Student: How does an antibody grip a surface where greasy side chains lie among charges and loop backbone? That is the problem at this site on bacterial 6-carboxy-5,6,7,8-tetrahydropterin synthase.

The target is: MFRVTVTKSFSAAHALKIGGKCEDLHGHNFKVDVTVEGRKLSPEGLLIDFRDLKKWTVEVLDELDHKYLNELAPFSGDCATSERVARFIFESLAARMKGHAARIAEVTVWESDNARVSYTGETR

The starting Fv is: VH: EVKLEESGGGLVQPGRSMKLSCVASGFIFSLYGMNWVRQSPEKGLEWIAQITAAFLGSETYYSDSVKGRFTISRDDSKSSVYLQMKNLRSEDMGIYYCTWPGSPFKNWGQGTSVTVSS VL: DVVMTQTPLSLPVSLGDQASISCRSSQSVLLAKGFNLLHWYLQKPGQSPKLLIHRASNRESGVPDRFSGSGSGTDFTLKISRVEAEDLGVYFCSQSLQKPPTFGGGTKLELK

Predicted complex (target, then binder):
Amino acid sequence: MFRVTVTKSFSAAHALKIGGKCEDLHGHNFKVDVTVEGRKLSPEGLLIDFRDLKKWTVEVLDELDHKYLNELAPFSGDCATSERVARFIFESLAARMKGHAARIAEVTVWESDNARVSYTGETR
Amino acid sequence: EVKLEESGGGLVQPGRSMKLSCVASGFIFSLYGMNWVRQSPEKGLEWIAQITAAFLGSETYYSDSVKGRFTISRDDSKSSVYLQMKNLRSEDMGIYYCTWPGSPFKNWGQGTSVTVSS
Amino acid sequence: DVVMTQTPLSLPVSLGDQASISCRSSQSVLLAKGFNLLHWYLQKPGQSPKLLIHRASNRESGVPDRFSGSGSGTDFTLKISRVEAEDLGVYFCSQSLQKPPTFGGGTKLELK
Repeated sequence: MFRVTVTKSFSAAHALKIGGKCEDLHGHNFKVDVTVEGRKLSPEGLLIDFRDLKKWTVEVLDELDHKYLNELAPFSGDCATSERVARFIFESLAARMKGHAARIAEVTVWESDNARVSYTGETR
Repeated sequence: EVKLEESGGGLVQPGRSMKLSCVASGFIFSLYGMNWVRQSPEKGLEWIAQITAAFLGSETYYSDSVKGRFTISRDDSKSSVYLQMKNLRSEDMGIYYCTWPGSPFKNWGQGTSVTVSS
Repeated sequence: DVVMTQTPLSLPVSLGDQASISCRSSQSVLLAKGFNLLHWYLQKPGQSPKLLIHRASNRESGVPDRFSGSGSGTDFTLKISRVEAEDLGVYFCSQSLQKPPTFGGGTKLELK
């Protein structure tokens, strides 16, 4: 099983729930690790073309970059927690990769050097 | 290029039912929530209902004016959102829009007209 | 619900005039410093509403710079520096801080 990880970042603001309401506005530089896995390599010996994976990752993160996340449609005016952000990135990349031999294994979103959340998909 | 197309409006008698549809394209529909907003001469623009994305549980929310009478639903395989309207009243008359990507309401369909005639 | 009050209800202009539209909310729509969840839409005749300005002052892509928004808290203004024919229609403000989101009653920008 091979795994390929790319790392990109974006900057955004989100408000978190306090007492059931989204009240505290936070700005972050979010670091995002995207991991793809699979067993099958291309004739060139690659699990996936880094340029494609980086391109797709940038496209997804551009939707979030320099935004107030809570107002974006994926979050529907609810609190855009790092857990929900990680799920959105995961599902967006999975949809872009339909038909590819490799698959998204994990998305990790870092709010700071010391705090991260990871999403690996539904257990089912 | 985002496209939203409402349909299913028309003339309906008070107390009857009607189902509106909105077909979306130009984005990955299943990743986004959808809303219905109506426009009437009496109340102007009014948010009616929301359904969240599937990965957020497809949760539904309603304005008090329609709660208990209207049901929003989605079919991601058809990139469609629906509004089932029951027990229609004259104050439900207006143009109904589906919107994407939610709040603020950035993309709007052309609207479908609902006339409630006694 | 947050009540959004627009003035004037009708604003007759000549092409090239400056136009100014007011929106007042019954409660503050300020989430945090600089983040007012107030938005402006234009509905041209026979069309659906189109978002012009989000969060009080941020023009949407493709919106000419003759449109500007200002204000904070409960009092907001949309200005058009030089009205063109394509600017005619009904302008709505809306808030998205409190559920449900609510809209103003509209201001019709029309020729004298």

Tutor: It has to match both shape and polarity. All structures and binding changes here are computational predictions, not observations. Heavy and light denote the antibody's chains, each numbered sequentially, and the parent is the best design so far.

Student: Good or bad for binding: heavy Y32L with light L31F?

Tutor: Bad, by prediction. Heavy Y32, in CDR-H1, hydrogen-bonds to target E63 and lies against A73, P74 and F88; light L31, in CDR-L1, meets target Y68. The variant cannot be placed reliably. Leucine lacks tyrosine's hydroxyl and phenylalanine adds bulk, so either could be responsible.

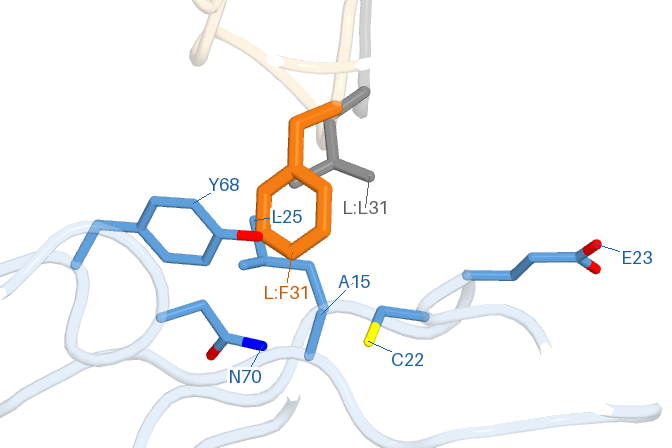
Light L31F overlaid on the parent's pose near target E23, L25 and Y68, with the old side chain gray, the new orange and the target blue. The close-ups each come from a single predicted structure, whose polar contacts are dashed; the discussion ignores those that don't recur across predictions.

Student: Could heavy T52R give a tighter hold?

Tutor: No, a looser hold is predicted. This CDR-H2 threonine only grazes target S76. With arginine the pose is uncertain; perhaps a long, charged side chain fits poorly there.

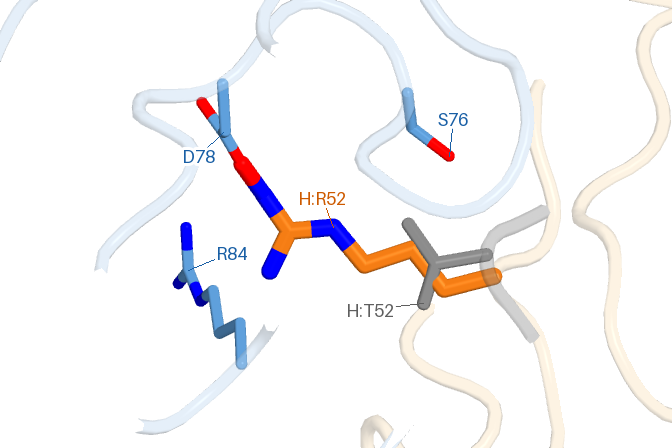
Heavy T52R near target S76, D78 and R84.

Student: Does binding get worse or better with heavy F55V and light R55E?

Tutor: Worse, the model suggests. Heavy F55, in CDR-H2, rests against target R87 and F88, its backbone hydrogen-bonding to R87. Light R55, in CDR-L2, forms a salt bridge with target E71. No dependable pose emerges, but valine offers less surface, and glutamate would probably repel E71.

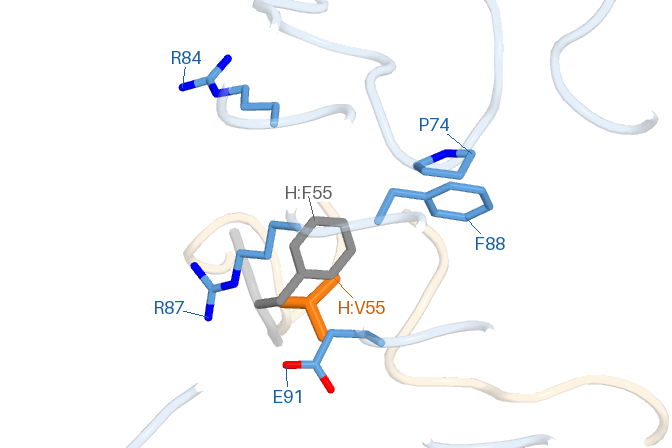
Heavy F55V near target P74, R87 and F88.

Student: Is heavy L31R good or bad?

Tutor: Predicted to be bad. This CDR-H1 leucine lies along a target helix at F88, E91 and S92. Arginine might seem a partner for E91, yet the variant has no trustworthy pose. Compact, nonpolar contact may matter more here.

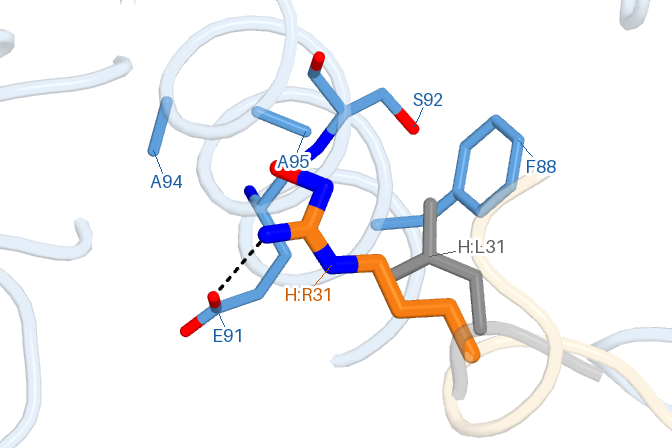
Heavy L31R beside target F88, E91 and S92.

Student: Could heavy L31Y with light F35Y tighten the hold?

Tutor: No, the computed hold is looser. Heavy 31 gains bulk beside that helix, while light F35, a CDR-L1 ring against target L25 and Y68, gains a hydroxyl. The pose is again unresolved, so neither can be singled out.

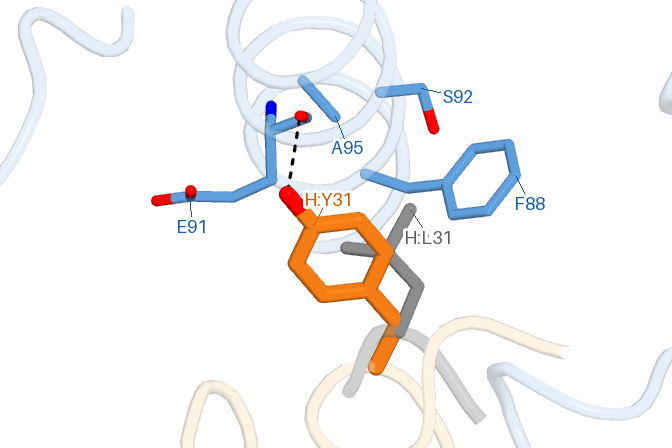
Heavy L31Y beside target F88, E91 and S92.

Student: Worse or better with heavy P101G?

Tutor: Far better, by prediction. The CDR-H3 proline touches target A73 and shares a backbone hydrogen bond with it. Glycine only brushes A73 and S76, but heavy G33 now makes a backbone bond to A73, and heavy F55 reaches target P74. Removing the rigid ring probably lets neighbouring loops settle against the target. This becomes the parent.

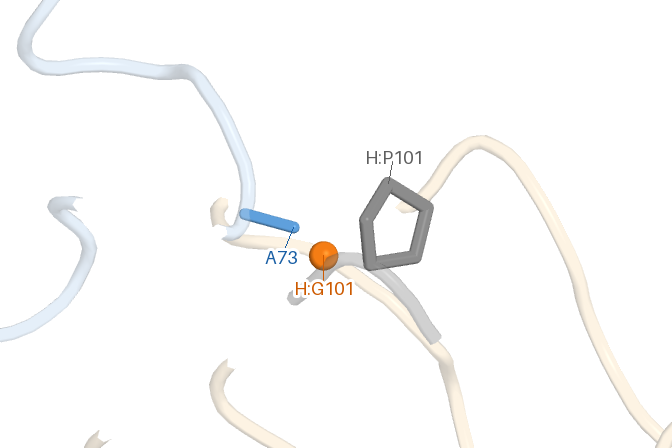
Heavy P101G beside target A73.

Student: Good or bad: heavy Q50E with heavy F55W?

Tutor: Bad, in the model. Glutamate keeps the CDR-H2 hydrogen bond to target S76, and tryptophan adds target R84 to phenylalanine's contacts. Elsewhere, though, heavy G33 loses its bond to target A73, heavy P104 leaves target E71, and light L31 leaves target E23. Those losses may outweigh the gain, and the parent stays.

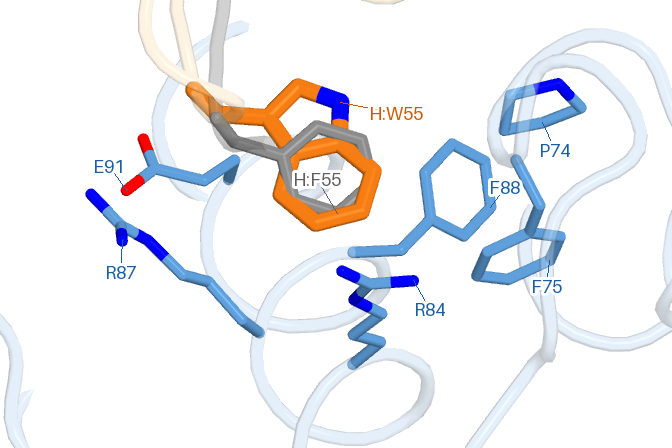
Heavy F55W among target P74, F75, R84, R87 and F88.

Student: Could heavy L56V with light L31Y grip more tightly?

Tutor: No, a much looser grip is predicted. Heavy L56, in CDR-H2, contacts target F75 and R84; light L31 contacts target E23 and Y68. With no credible pose, I can only suggest that valine falls short or tyrosine crowds its neighbours.

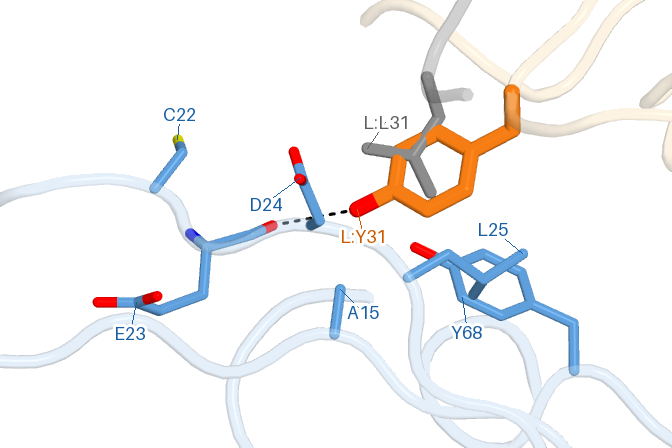
Light L31Y near target E23, L25 and Y68.

Student: Which way does binding go with heavy Y32F and heavy G101D?

Tutor: It is predicted to get far worse. Phenylalanine still meets target A73 and P74 but cannot hydrogen-bond to E63. Aspartate brings a charge near target A73 with hardly any contact. Heavy F55 also loses target P74, and light F35 loses target Y68. Both substitutions plausibly cost something.

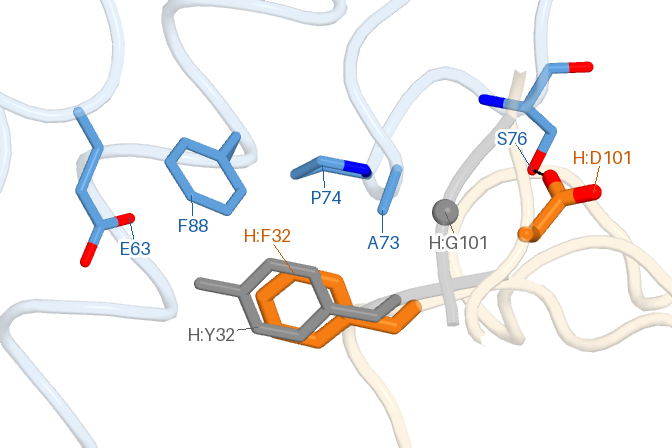
Heavy Y32F and G101D near target E63, A73 and P74.

Student: Are light L31V and light F35V good or bad together?

Tutor: Very bad, by prediction. Light 31 goes from firm contact with target E23 and Y68 to glancing touches, and light 35 keeps target L25 but loses Y68. A new salt bridge from light K99 to target D78 does not compensate. The valines seem too short to cover Y68.

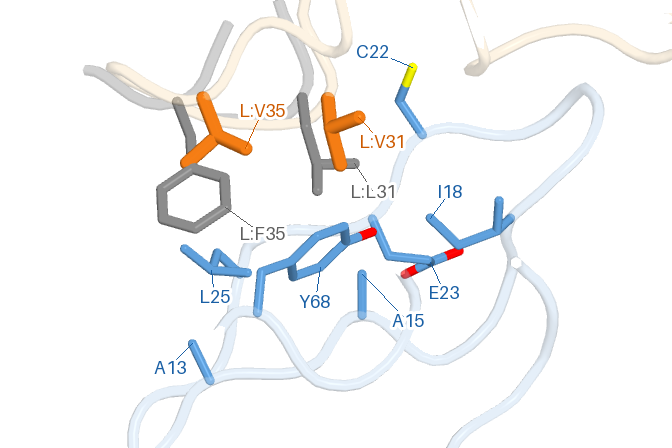
Light L31V and F35V near target E23, L25 and Y68.

Student: Could heavy K106P with light L97R strengthen the hold?

Tutor: Yes, a tighter hold is computed. Light L97, in CDR-L3, has no lasting contact, whereas arginine reaches target E23 and forms a salt bridge. Heavy 106, in CDR-H3, makes no stable contact before or after. The bridge is the likelier explanation, though proline could influence loop shape. Both enter the parent.

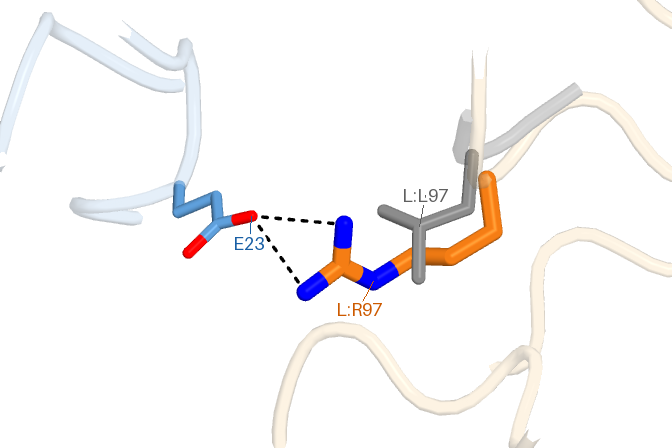
Light L97R beside target E23.

Student: Worse or better with heavy F55W and heavy S103G?

Tutor: Better, the model indicates, and both carry forward. Tryptophan keeps target P74, R87 and F88 and adds F75 and R84. Heavy 103, in CDR-H3, still only skims target E71, but heavy G102 gains a backbone hydrogen bond to E71, perhaps through added flexibility. Some contacts go, including heavy L31's with target F88.

Tryptophan's earlier setback may therefore reflect heavy Q50E or the different parent; it is never tested alone.

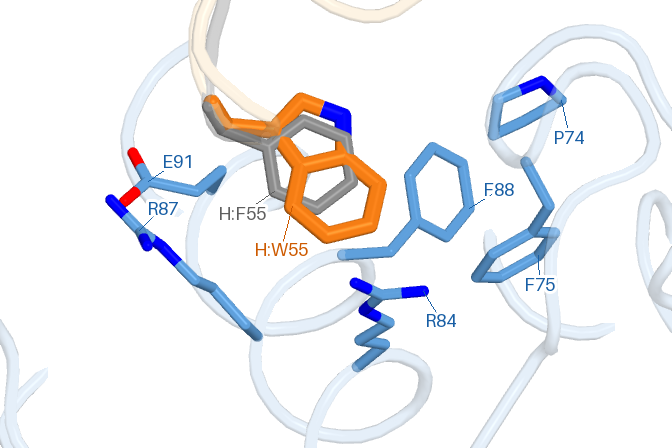
Heavy F55W against target P74, F75, R84, R87 and F88.

Student: Good or bad: heavy I28L with heavy G103W?

Tutor: Bad, as modelled. Heavy I28, in CDR-H1, rests against target A95, which leucine merely grazes. Tryptophan makes a backbone hydrogen bond to target E71, but heavy Q50 loses its bond to the backbone of target S76. The large side chain may shift the fit, though the two effects cannot be separated.

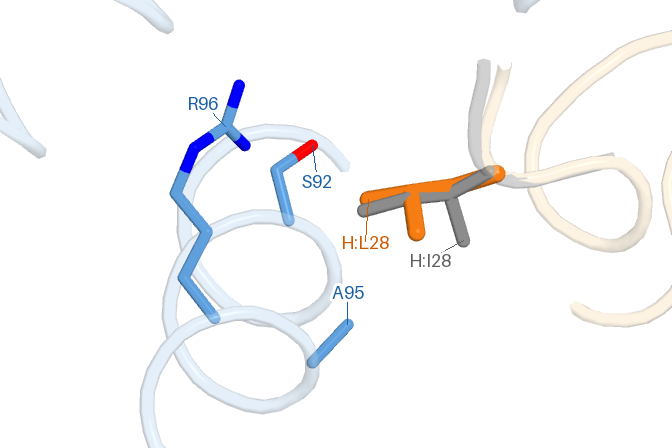
Heavy I28L near target S92, A95 and R96.

Student: Could heavy F29L with light F35M give a tighter hold?

Tutor: No, the predicted hold stays similar, so the parent remains. Heavy 29, in CDR-H1, has no persistent contact either way, although heavy I28 loses target A95. Methionine keeps both target L25 and Y68, suggesting that a long nonpolar side chain can replace the ring.

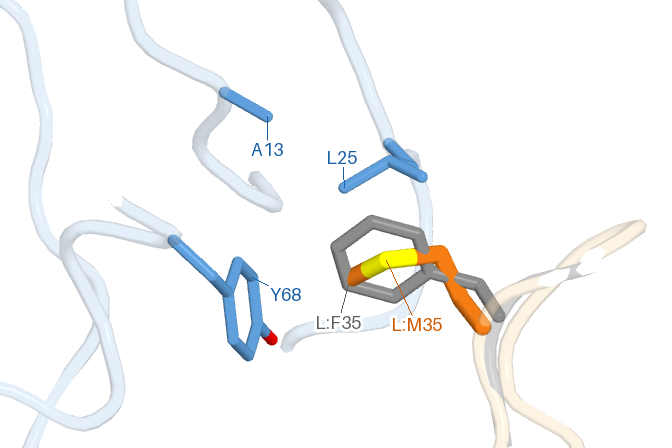
Light F35M beside target L25 and Y68.

Student: Does binding worsen or improve with heavy Y32W and light L31N?

Tutor: It worsens greatly in the prediction. Tryptophan replaces the tyrosine bonded to target E63 with a bulkier ring, and asparagine puts a polar group where leucine meets target E23, L25 and Y68. Either might disrupt the fit, but the pose is too uncertain to tell.

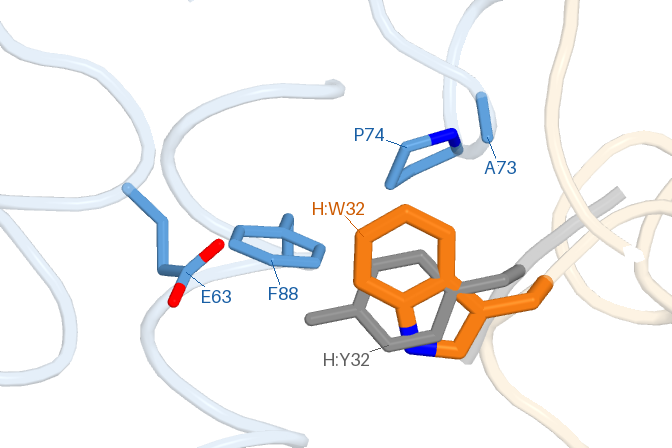
Heavy Y32W near target E63, A73, P74 and F88.

Student: Is heavy G102M with light F35W good or bad?

Tutor: Very bad, computationally. Methionine touches target S76 and G77, but glycine's backbone bond to target E71 disappears. Tryptophan keeps target L25 and Y68 and adds A13. The extra contact apparently cannot offset the lost bond or possible strain from the added bulk.

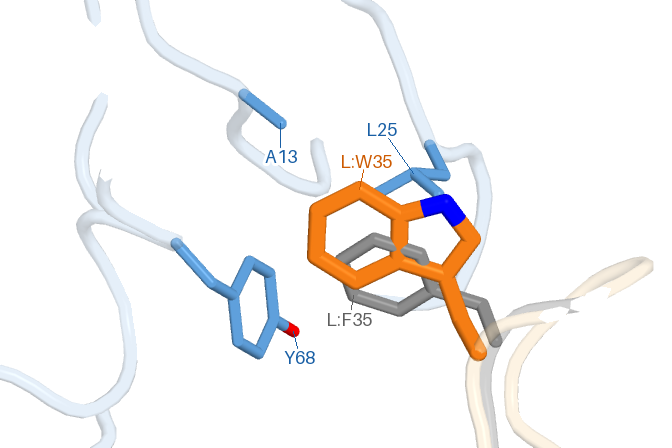
Light F35W beside target A13, L25 and Y68.

Student: Could heavy W100R tighten the hold?

Tutor: No, it is expected to stay similar, and the parent is kept. Both residues at this CDR-H3 position contact target A73, so arginine's hydrocarbon stem may stand in for the ring. Added contacts, such as heavy T52 with target S76, bring no clear predicted benefit.

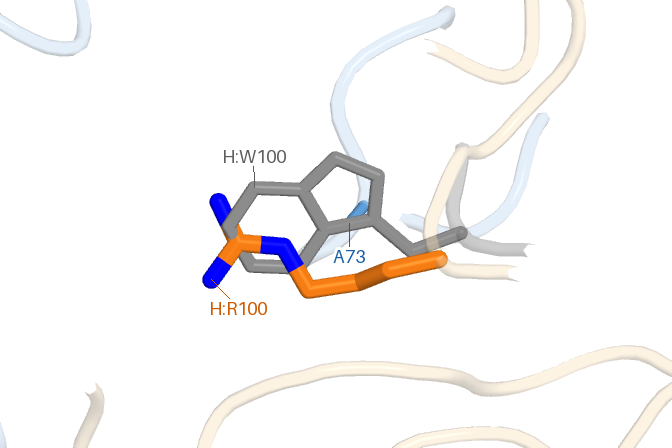
Heavy W100R beside target A73.

Student: Which design is best overall?

Tutor: The one with heavy F55W, P101G, S103G and K106P plus light L97R. It is predicted to bind far better than the start, with a confidently modelled interface.

Its sequence is: VH: EVKLEESGGGLVQPGRSMKLSCVASGFIFSLYGMNWVRQSPEKGLEWIAQITAAWLGSETYYSDSVKGRFTISRDDSKSSVYLQMKNLRSEDMGIYYCTWGGGPFPNWGQGTSVTVSS VL: DVVMTQTPLSLPVSLGDQASISCRSSQSVLLAKGFNLLHWYLQKPGQSPKLLIHRASNRESGVPDRFSGSGSGTDFTLKISRVEAEDLGVYFCSQSRQKPPTFGGGTKLELK

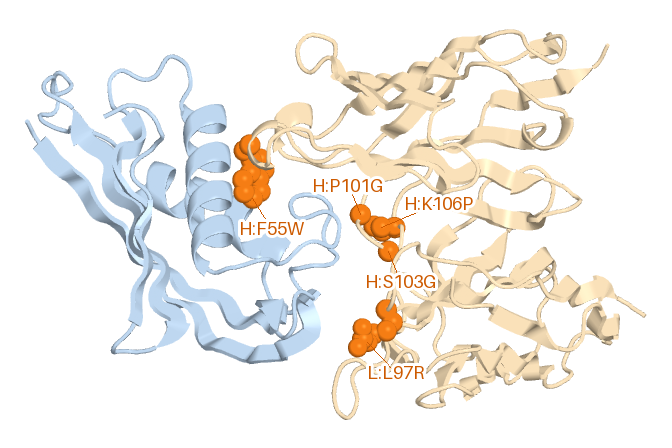
The final complex, with the target pale blue, the binder pale orange and side chains that differ from the start as orange spheres.

Student: So what does this target want?

Tutor: The predictions favor close backbone contact with its loop around E71 and A73, made by heavy G33 and G102. Glycine at heavy 101 has the clearest support, and may help at 103 too.

Around that, they favor a large aromatic at heavy 55 over target P74, F75, R84, R87 and F88, and tyrosine at heavy 32 for target E63. Heavy Q50 bonds to target S76, while heavy I28, L31 and L56 supply aliphatic contact. Target L25 and Y68 suit leucine at light 31 and phenylalanine or methionine at light 35. Arginines at light 55 and 97 pair with target E71 and E23.

They disfavor arginine at heavy 31 or 52. Less certainly, since these substitutions come in pairs, avoid shortening the nonpolar contacts to valine, reversing light R55's charge, replacing heavy Y32 or light L31, or adding side chains at heavy 101 to 103.